Designing a minibinder against an HPt domain protein

The target is an HPt domain-containing protein from Acidobacteriaceae. Its site is a mostly helical surface, where hydrophobic side chains lie among charged and polar ones.

Target sequence: MTPKDAPEINALLMSLWERGLPQVRERLEVLDRAATAAASGKLTEDLQAEALEITHKFAGSLGMFGYTEGTEVAQQLEQVLENPTLERSSKVAGLVVQLRRALQLE

Starting binder, 73 residues: MSDLEEELVELAELFIRITGDEEAAIRFLRQFLTNFLDLDVSDDGGESDPDYEHIDRLIYSIIDRVKRRNANQ

Modelled complex:
Amino acid sequence: MTPKDAPEINALLMSLWERGLPQVRERLEVLDRAATAAASGKLTEDLQAEALEITHKFAGSLGMFGYTEGTEVAQQLEQVLENPTLERSSKVAGLVVQLRRALQLE
Amino acid sequence: MSDLEEELVELAELFIRITGDEEAAIRFLRQFLTNFLDLDVSDDGGESDPDYEHIDRLIYSIIDRVKRRNANQ
């Protein structure tokens, strides 16, 4: 049994999640901008680096709140953004949509 | 002390009570402060990466408070 399965800890985790929601939403907006830029071949190095840092942070943090699918999607985004090709860049927007769905922030 | 710090003390106390694993609680606090909140507390703002010494001092302060609560019970 992990700590996140205990009802008391779960309540505290959700309180902490809610405290961080403004940051989560801001990060997702950056990823949306990166997805749009990637789809049009206009992803700058600065935006790519910012988006990559965000996916690193999501991959390292979402599991503690029980968002296992979100962690997996963040890892896929990380792989695409680390080694962008034209084909891979077309998948960024779909992955960001999947991430929003996994976090219930559509 | 902030409301956030108090919530973290309560979380760490419950985490340790349920799991018996203080080191797991420390790892959780570190991931929360560095990755989720992106708490980059630098003394002068000149450091490029998170200041793990500053974050670790906060974490161990939280853990010390939990231990004092348990010793008083």
């Amino acid at each position: 049994m992990t700590p996140k399965d205990a009802p008391e800890i779960n309540a505290l985790l959700m309180s902490l999640w809610e405290r961080g929601l403004p940051q989560v939403r801001e990060r997702l907006e950056v990823l949306d901008r990166a997805a749009t830029a990637a789809a049009s071949g206009k992803l700058t190095e600065d935006l790519q680096a910012e988006a990559l840092e965000i996916t690193h942070k999501f991959a390292g943090s979402l599991g503690m709140f029980g968002y296992t699918e979100g962690t997996e999607v963040a890892q896929q985004l990380e792989q695409v953004l680390e080694n962008p090709t034209l084909e891979r860049s077309s998948k960024v927007a779909g992955l960001v949509v999947q991430l929003r769905r996994a976090l219930q922030l559509e | 002390m902030s409301d956030l710090e108090e919530e973290l003390v309560e979380l760490a106390e419950l985490f340790i009570r349920i799991t018996g694993d203080e080191e797991a609680a420390i790892r959780f606090l570190r991931q929360f402060l560095t990755n989720f909140l992106d708490l980059d507390v630098s003394d002068d703002g000149g450091e490029s990466d998170p200041d793990y010494e500053h974050i670790d001092r906060l974490i161990y302060s939280i853990i010390d408070r939990v231990k004092r609560r348990n010793a008083n019970q």

The binder meets this site with its first two helices. All structures and outcomes here are computed, and none has been tested by experiment. Each trial alters the best binder so far, called the working design, and is compared with it.

Trial 1 changes Asp3 to Pro, Ile18 to Leu and Phe36 to Lys. Asp3 grazes target Arg19, Ile18 rests on target Ile9, and Phe36 lies against target Trp17, Gly20, Val24, Ser61 and Phe65. Owing to these changes, the predicted complex weakens greatly. No reliable pose emerges. A charge in Phe36's largely hydrophobic surroundings is a plausible cause, though not an isolated one.

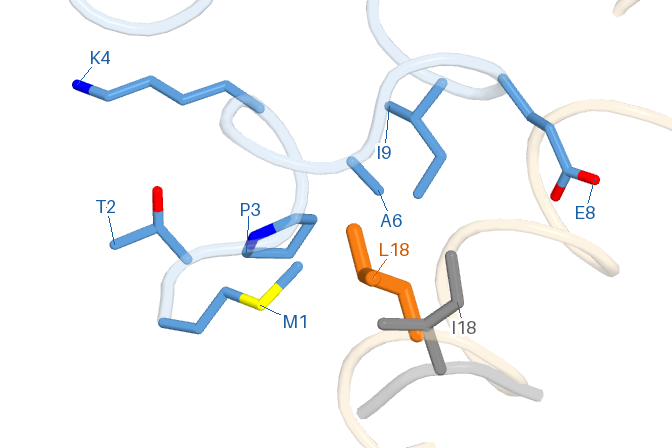
Ile18 to Leu, overlaid on the earlier pose near target Pro3 and Ile9, with the old side chain gray, the new one orange and target residues blue. Dashes in these pictures mark polar contacts in a single prediction; the discussion ignores those that don't recur across predictions.

Trial 2 changes Phe32 to Asn and Phe36 to Tyr. Phe32 sits on target Leu16, Met64 and Phe65, beside the patch that Phe36 covers. This binder is predicted to hold the target far more loosely. Its placement is uncertain, perhaps because both changes bring polar groups to a greasy surface.

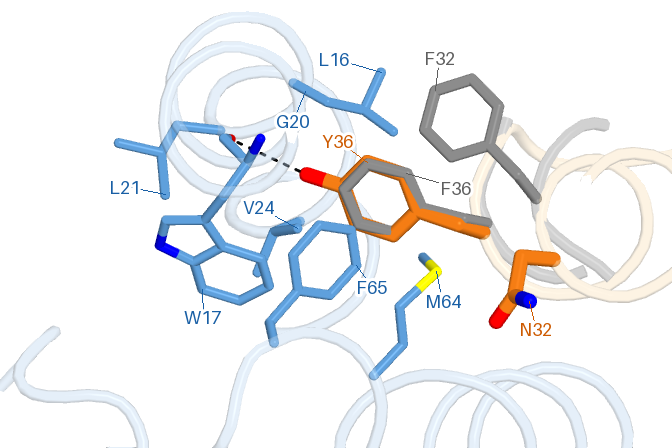
Phe32 to Asn and Phe36 to Tyr, with target Leu16, Trp17, Met64 and Phe65.

Trial 3 changes Phe28 to Asn, Phe32 to Pro and Phe36 to Tyr. All three rings contact the target, Phe28 at Leu13 and Met64. With these in place, the target is engaged far worse in the model. Again there is no dependable pose. Two rings are gone, and proline probably distorts helix 2.

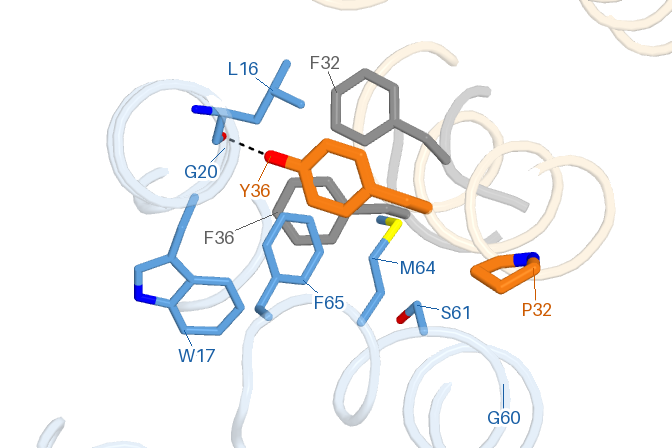
Phe32 to Pro and Phe36 to Tyr, with target Leu16, Trp17, Met64 and Phe65.

Trial 4 changes Glu7 to Leu and Leu37 to Asn. Glu7 hydrogen-bonds to target Ser15 and forms a salt bridge with target Arg19, while Leu37 has a backbone hydrogen bond with target Gln23. The variant is the stronger predicted binder and becomes the working design. Leu7 lies on target Ser15 and Leu16, and Asn37 hydrogen-bonds to target Lys57, which loses its salt bridge with binder Asp38. Covering hydrophobic surface may be worth more than exposed ion pairs, although either change could be responsible.

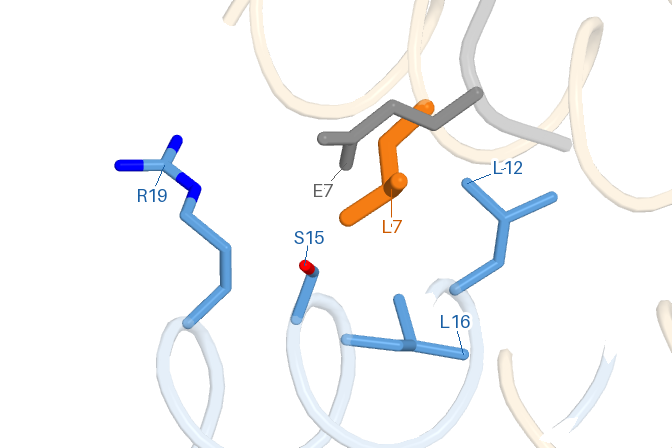
Glu7 to Leu, with target Leu12, Ser15, Leu16 and Arg19.

Trial 5 changes Leu8 to Met and Glu10 to Phe. Leu8 rests on target Leu16, and Glu10 only brushes target Leu12. Swapping these in is expected to leave a much weaker binder. The pose is different, with Phe10 on target Met64 and Met8 making no lasting contact. The new ring may favor another arrangement, or Leu8 may be needed to hold the original one.

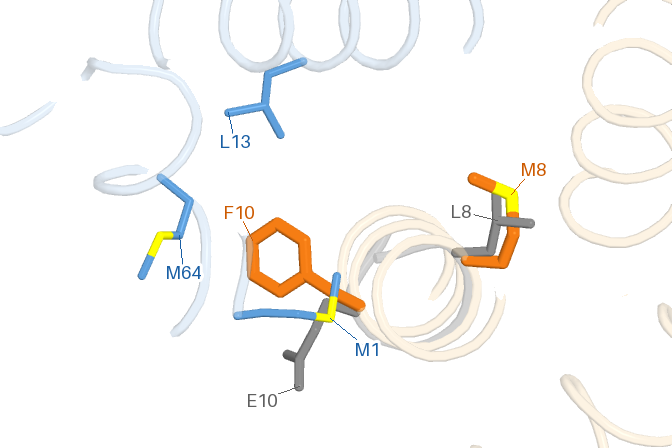
Glu10 to Phe and Leu8 to Met, with the old binder overlaid on the new pose near target Leu13 and Met64.

Trial 6 changes Asp3 to Ser, Leu14 to Met and Asp38 to Trp. Asp3 skims target Arg19, Leu14 contacts target Glu8, Ile9 and Leu12, and Asp38 hydrogen-bonds to target Gln23. The computed effect on binding is strongly unfavorable. Met14 keeps the same partners, Ser3 still skims the arginine, and Trp38 spreads over target Gly20, Gln23, Val24 and Arg27. Polar bonds to target Gln23 and Arg27 disappear, but the contacts hardly explain so large a drop.

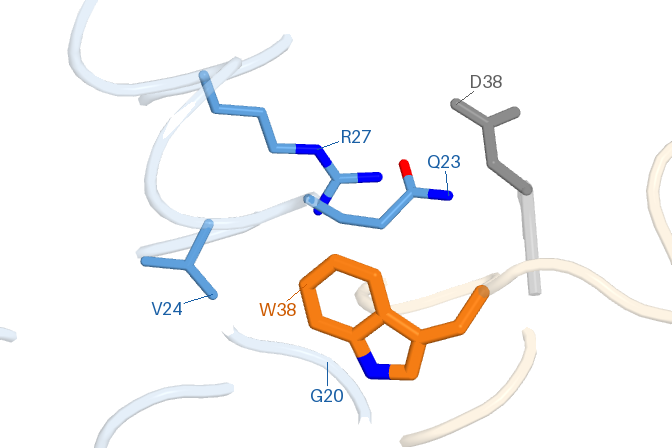
Asp38 to Trp, with target Gly20, Gln23, Val24 and Arg27.

Trial 7 changes Leu4 to Ile, Phe15 to Leu and Gln31 to Lys. Leu4 brushes target Leu16 and Arg19, Phe15 now has no stable contact, and Gln31 touches target Met64 and hydrogen-bonds to the backbone of target Gly60. Owing to these changes, the modelled complex strengthens, and all three are carried forward. Ile4 settles against target Arg19, Leu15 grazes target Ile9, and Lys31 lies along target Gly60 and Met64. Binder Asp3 also reaches the arginine, so helix 1 may be better seated.

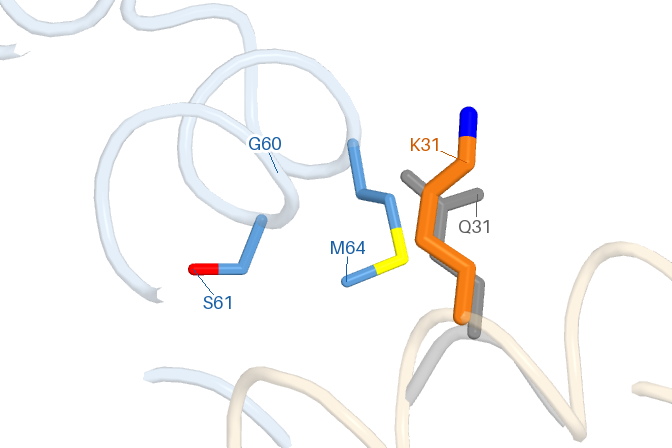
Gln31 to Lys, with target Gly60, Ser61 and Met64.

Trial 8 changes Leu8 to Trp, Phe32 to Ile and Glu47 to Lys. Leu8 and Phe32 share target Leu16, while Glu47, in a loop, has no regular partner. The prediction is for much looser binding. Trp8 stays on target Leu16, but Ile32 reaches only target Met64 and Phe65, and Lys47 remains free. Enlarging one side chain and shrinking the other probably spoils their joint fit.

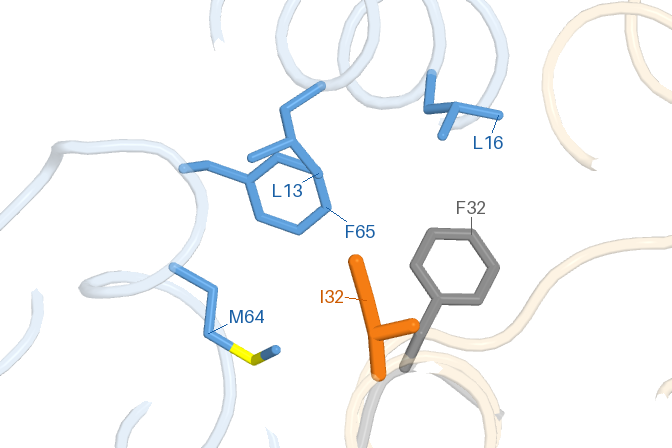
Phe32 to Ile, with target Leu13, Leu16, Met64 and Phe65.

Trial 9 changes Leu7 to Phe, Lys31 to Asn and Phe32 to Tyr. Leu7 covers target Ser15 and Leu16, Lys31 target Gly60 and Met64, and Phe32 its hydrophobic patch. With these in place, predicted engagement is worse than the working design's. Phe7 extends to target Leu12 and Arg19, Asn31 bonds to the backbone of target Gly60, and Tyr32 keeps the old ring's partners. Burying a hydroxyl may be costly, but the contacts do not settle the cause.

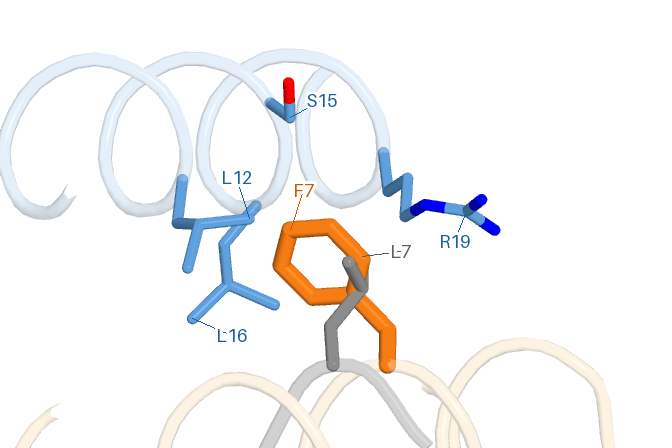
Leu7 to Phe, with target Leu12, Ser15, Leu16 and Arg19.

Trial 10 changes Leu7 to Val, Leu8 to Asn and Glu10 to Arg. Both leucines touch target Leu16, and Glu10 rests on target Leu12. The variant is by far the weaker predicted binder. Val7 contacts target Leu12 and Leu16, Arg10 gains a salt bridge with target Glu8, and Asn8 scarcely reaches target Leu16. The ion pair seems unable to repay the lost hydrophobic packing.

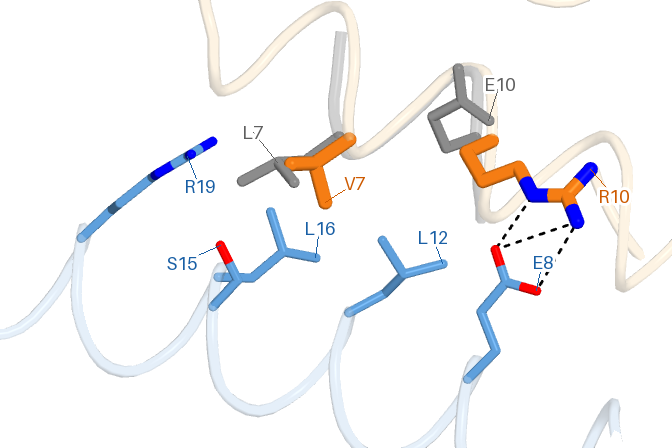
Leu7 to Val and Glu10 to Arg, with target Glu8, Leu12 and Leu16.

Trial 11 changes Ile4 to Gln, Leu8 to Phe and Glu47 to Tyr. Ile4 leans on target Arg19, Leu8 on target Leu16, and Glu47 is free. These swaps should, by the model, leave a far weaker binder. Gln4 makes only glancing contact, Phe8 stays on target Leu16, and Tyr47 finds target Ala49, Glu50 and Glu53. Binder Asn35 loses its hydrogen bonds, suggesting that helix 2 is disturbed too.

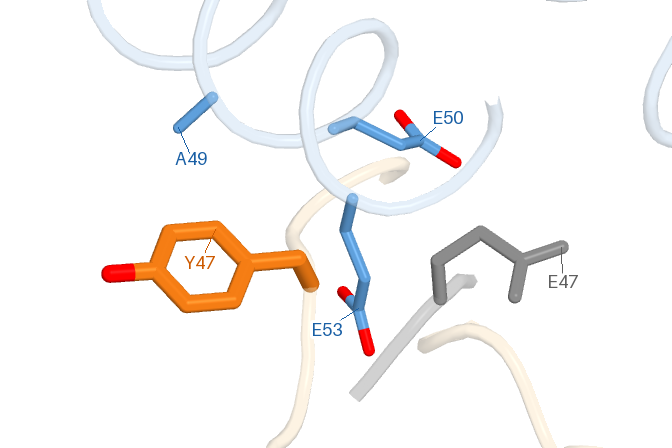
Glu47 to Tyr, with the old binder overlaid on the new pose near target Ala49, Glu50 and Glu53.

Trial 12 changes Leu8 to Phe and Glu47 to Lys, of which only Leu8 touches the target, at Leu16. The predicted effect is sharply unfavorable. Phe8 keeps that contact, but binder Leu11 comes off target Leu12. Since Lys47 has no steady partner, the ring is the likelier cause. Met, Trp, Asn and Phe at position 8 all accompany large losses, suggesting that leucine's particular shape matters.

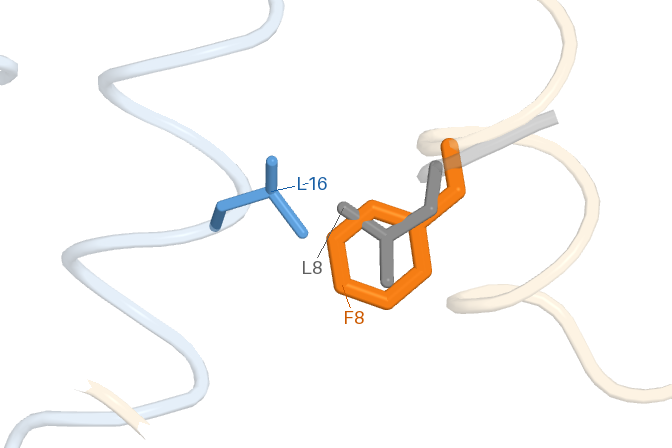
Leu8 to Phe, with target Leu16.

Trial 13 changes Arg30 to Asp and Ile55 to Val, neither in lasting contact with the target. After these changes, the predicted complex holds about as before, and the working design stays. The new side chains also remain clear of the target, which probably explains why even a charge reversal matters little.

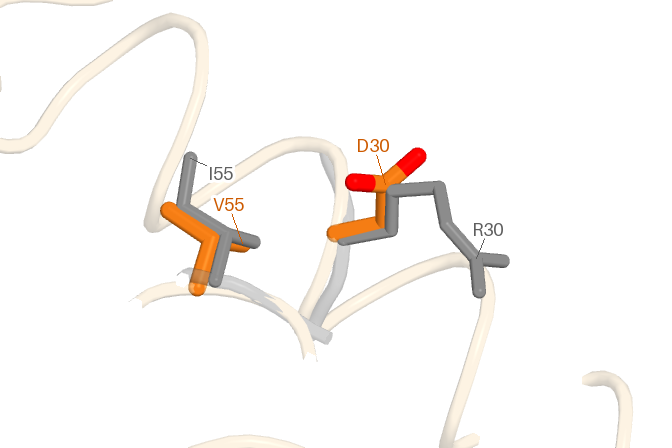
Arg30 to Asp and Ile55 to Val, with no target residue near enough to draw.

Trial 14 changes Leu14 to Ala, Asn35 to Ala and Asp40 to Met. Leu14 touches target Glu8 and Ile9, Asn35 contacts target Lys57 and Ser61 and hydrogen-bonds with target Arg27 and Gly60, and Asp40 has no stable partner. This binder is predicted to grip more tightly and becomes the working design. The pose shifts. Met40 covers target Trp17, Gly20, Val24 and Phe65, a patch first held by binder Phe36. Ala35 sits on target Ser61 and Met64, Ala14 on target Glu8, and binder Leu11 gains target Ile9 and Leu13. The alanines may allow a closer approach while methionine supplies a flexible hydrophobic anchor, but their shares cannot be separated.

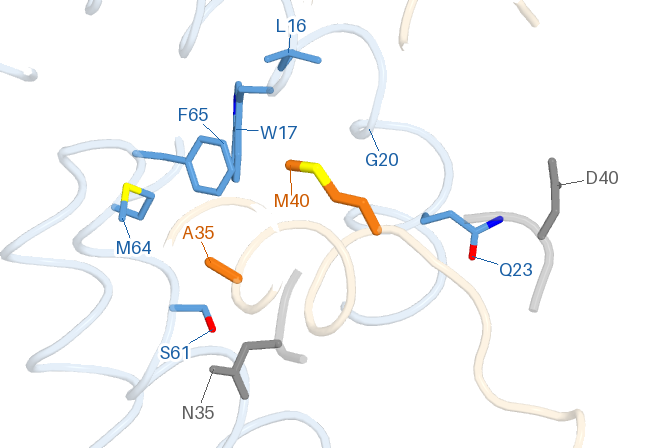
Asn35 to Ala and Asp40 to Met, with target Trp17, Gly20, Ser61, Met64 and Phe65.

Trial 15 changes Phe28 to Tyr, Phe32 to Leu and Ile55 to Val. Phe28 now contacts target Pro3, Lys4, Leu13 and Met64, Phe32 target Leu13, Leu16, Met64 and Phe65, and Ile55 nothing steadily. With these in place, the target is engaged less well in the model. Tyr28 loses target Lys4 and Leu13, while Leu32 keeps its partners with less bulk. Val55 appeared harmless earlier, so the ring changes are probably responsible.

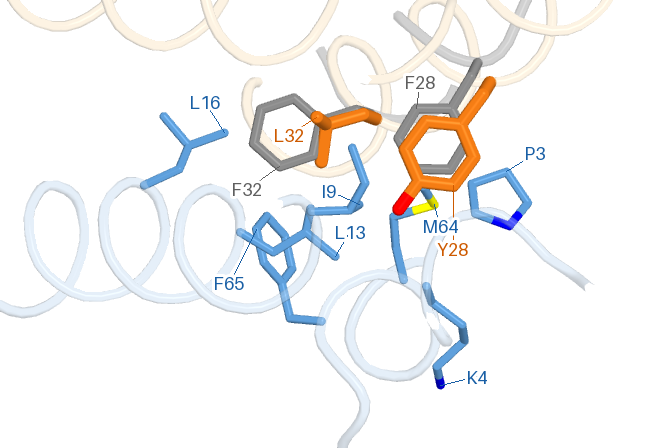
Phe28 to Tyr and Phe32 to Leu, with target Pro3, Leu13, Leu16 and Met64.

Trial 16 changes Glu10 to Pro, Leu15 to Ala and Ser42 to Ala. Glu10 rests on target Leu12, Leu15 on target Pro3 and Ile9, and Ser42 skims target Gln23 and Arg27. The variant is computed to be much the weaker binder. Pro10 keeps its partner, Ala15 only grazes target Ile9, and Ala42 brushes target Gln23. Proline likely strains helix 1, while alanine leaves hydrophobic surface uncovered.

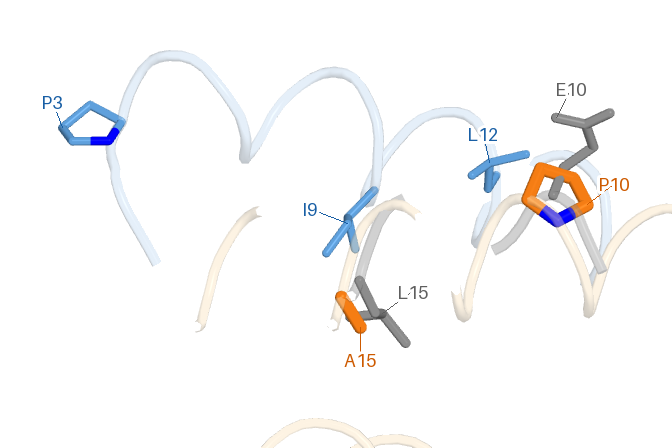
Leu15 to Ala and Glu10 to Pro, with target Pro3, Ile9 and Leu12.

Trial 17 changes Ser2 to Pro, Leu15 to Ile and Asp21 to Ser. Only Leu15 has steady partners, target Pro3 and Ile9. Swapping these in leaves a roughly equal predicted binder, and they are not kept. Ile15 holds both partners, Pro2 makes a backbone hydrogen bond with target Arg19, and Ser21 stays clear. Isoleucine apparently supplies enough bulk, and proline is generally tolerated at the start of a helix.

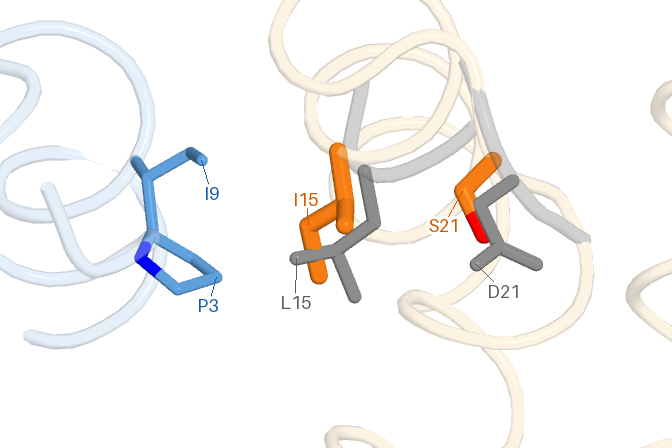
Leu15 to Ile and Asp21 to Ser, with target Pro3 and Ile9.

Trial 18 changes Phe32 to Leu and Leu39 to Arg. Phe32 spans its hydrophobic patch, and Leu39 nestles against target Phe58, Ser61 and Phe65, with a backbone hydrogen bond to target Arg27. The modelled effect on binding is heavily unfavorable. The pose moves, Leu32 loses target Leu13 and Leu16, and Arg39 instead forms a salt bridge with target Glu26. The drop exceeds that of the earlier Leu32 variant, suggesting a cost for vacating the aromatic patch.

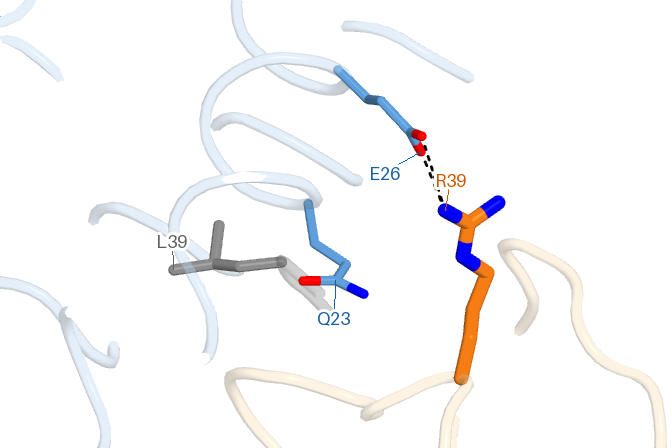
Leu39 to Arg, with the old binder overlaid on the new pose near target Gln23 and Glu26.

Trial 19 changes Asp3 to Ser, Leu39 to Glu and Lys67 to Arg. Asp3 now forms a salt bridge with target Arg19, Leu39 lies on target Phe58 and Phe65, and Lys67 has no regular contact. Owing to these changes, the predicted complex weakens. Ser3 loses the bridge, Glu39 merely brushes target Arg19 and Gln23, and Arg67 stays free. Neither charge seems suited to position 39, though the lost bridge may contribute.

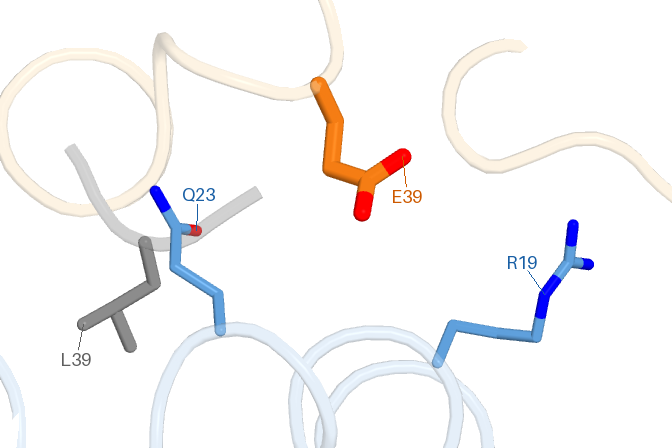
Leu39 to Glu, with the old binder overlaid on the new pose near target Arg19 and Gln23.

The best design overall comes from trial 14 and also carries the changes of trials 4 and 7. It is predicted to bind far better than the starting binder, with a confidently modelled interface.

Final binder: MSDIEELLVELAEALIRITGDEEAAIRFLRKFLTAFNDLMVSDDGGESDPDYEHIDRLIYSIIDRVKRRNANQ

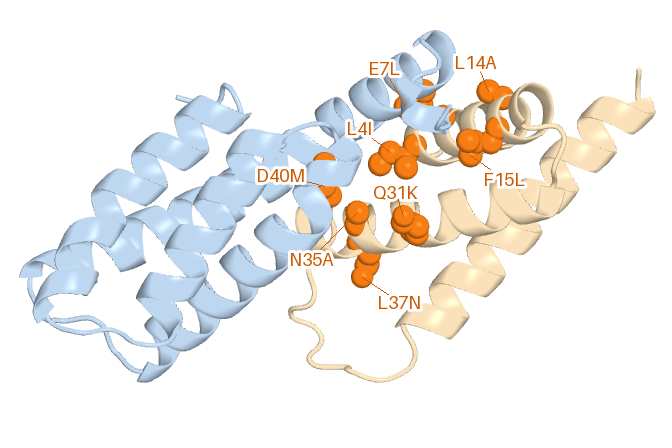
The whole final complex, with the target pale blue, the binder pale orange and side chains that differ from the start as orange spheres.

The predictions favor a continuous hydrophobic face across two helices, though positions are always tested in combination. On helix 1, they favor leucines at 7, 8 and 11 over target Ile9, Leu12, Leu13 and Leu16, and leucine or isoleucine at 15 against target Pro3 and Ile9. On helix 2, they favor phenylalanines at 28 and 32 around target Leu13 and Met64, Phe36 on target Leu16, Leu39 on target Phe58 and Phe65, and Met40 by target Trp17 and Val24. Small residues suit positions 14 and 35 in this pose. At the rim, binder Asp3, Arg17 and Asp43 pair with target Arg19, Glu8 and Lys57, respectively.

The predictions argue against replacing binder Leu8 or Phe32, putting charge at 36 or 39, placing proline in the middle of a helix, or giving up hydrophobic packing for an exposed salt bridge.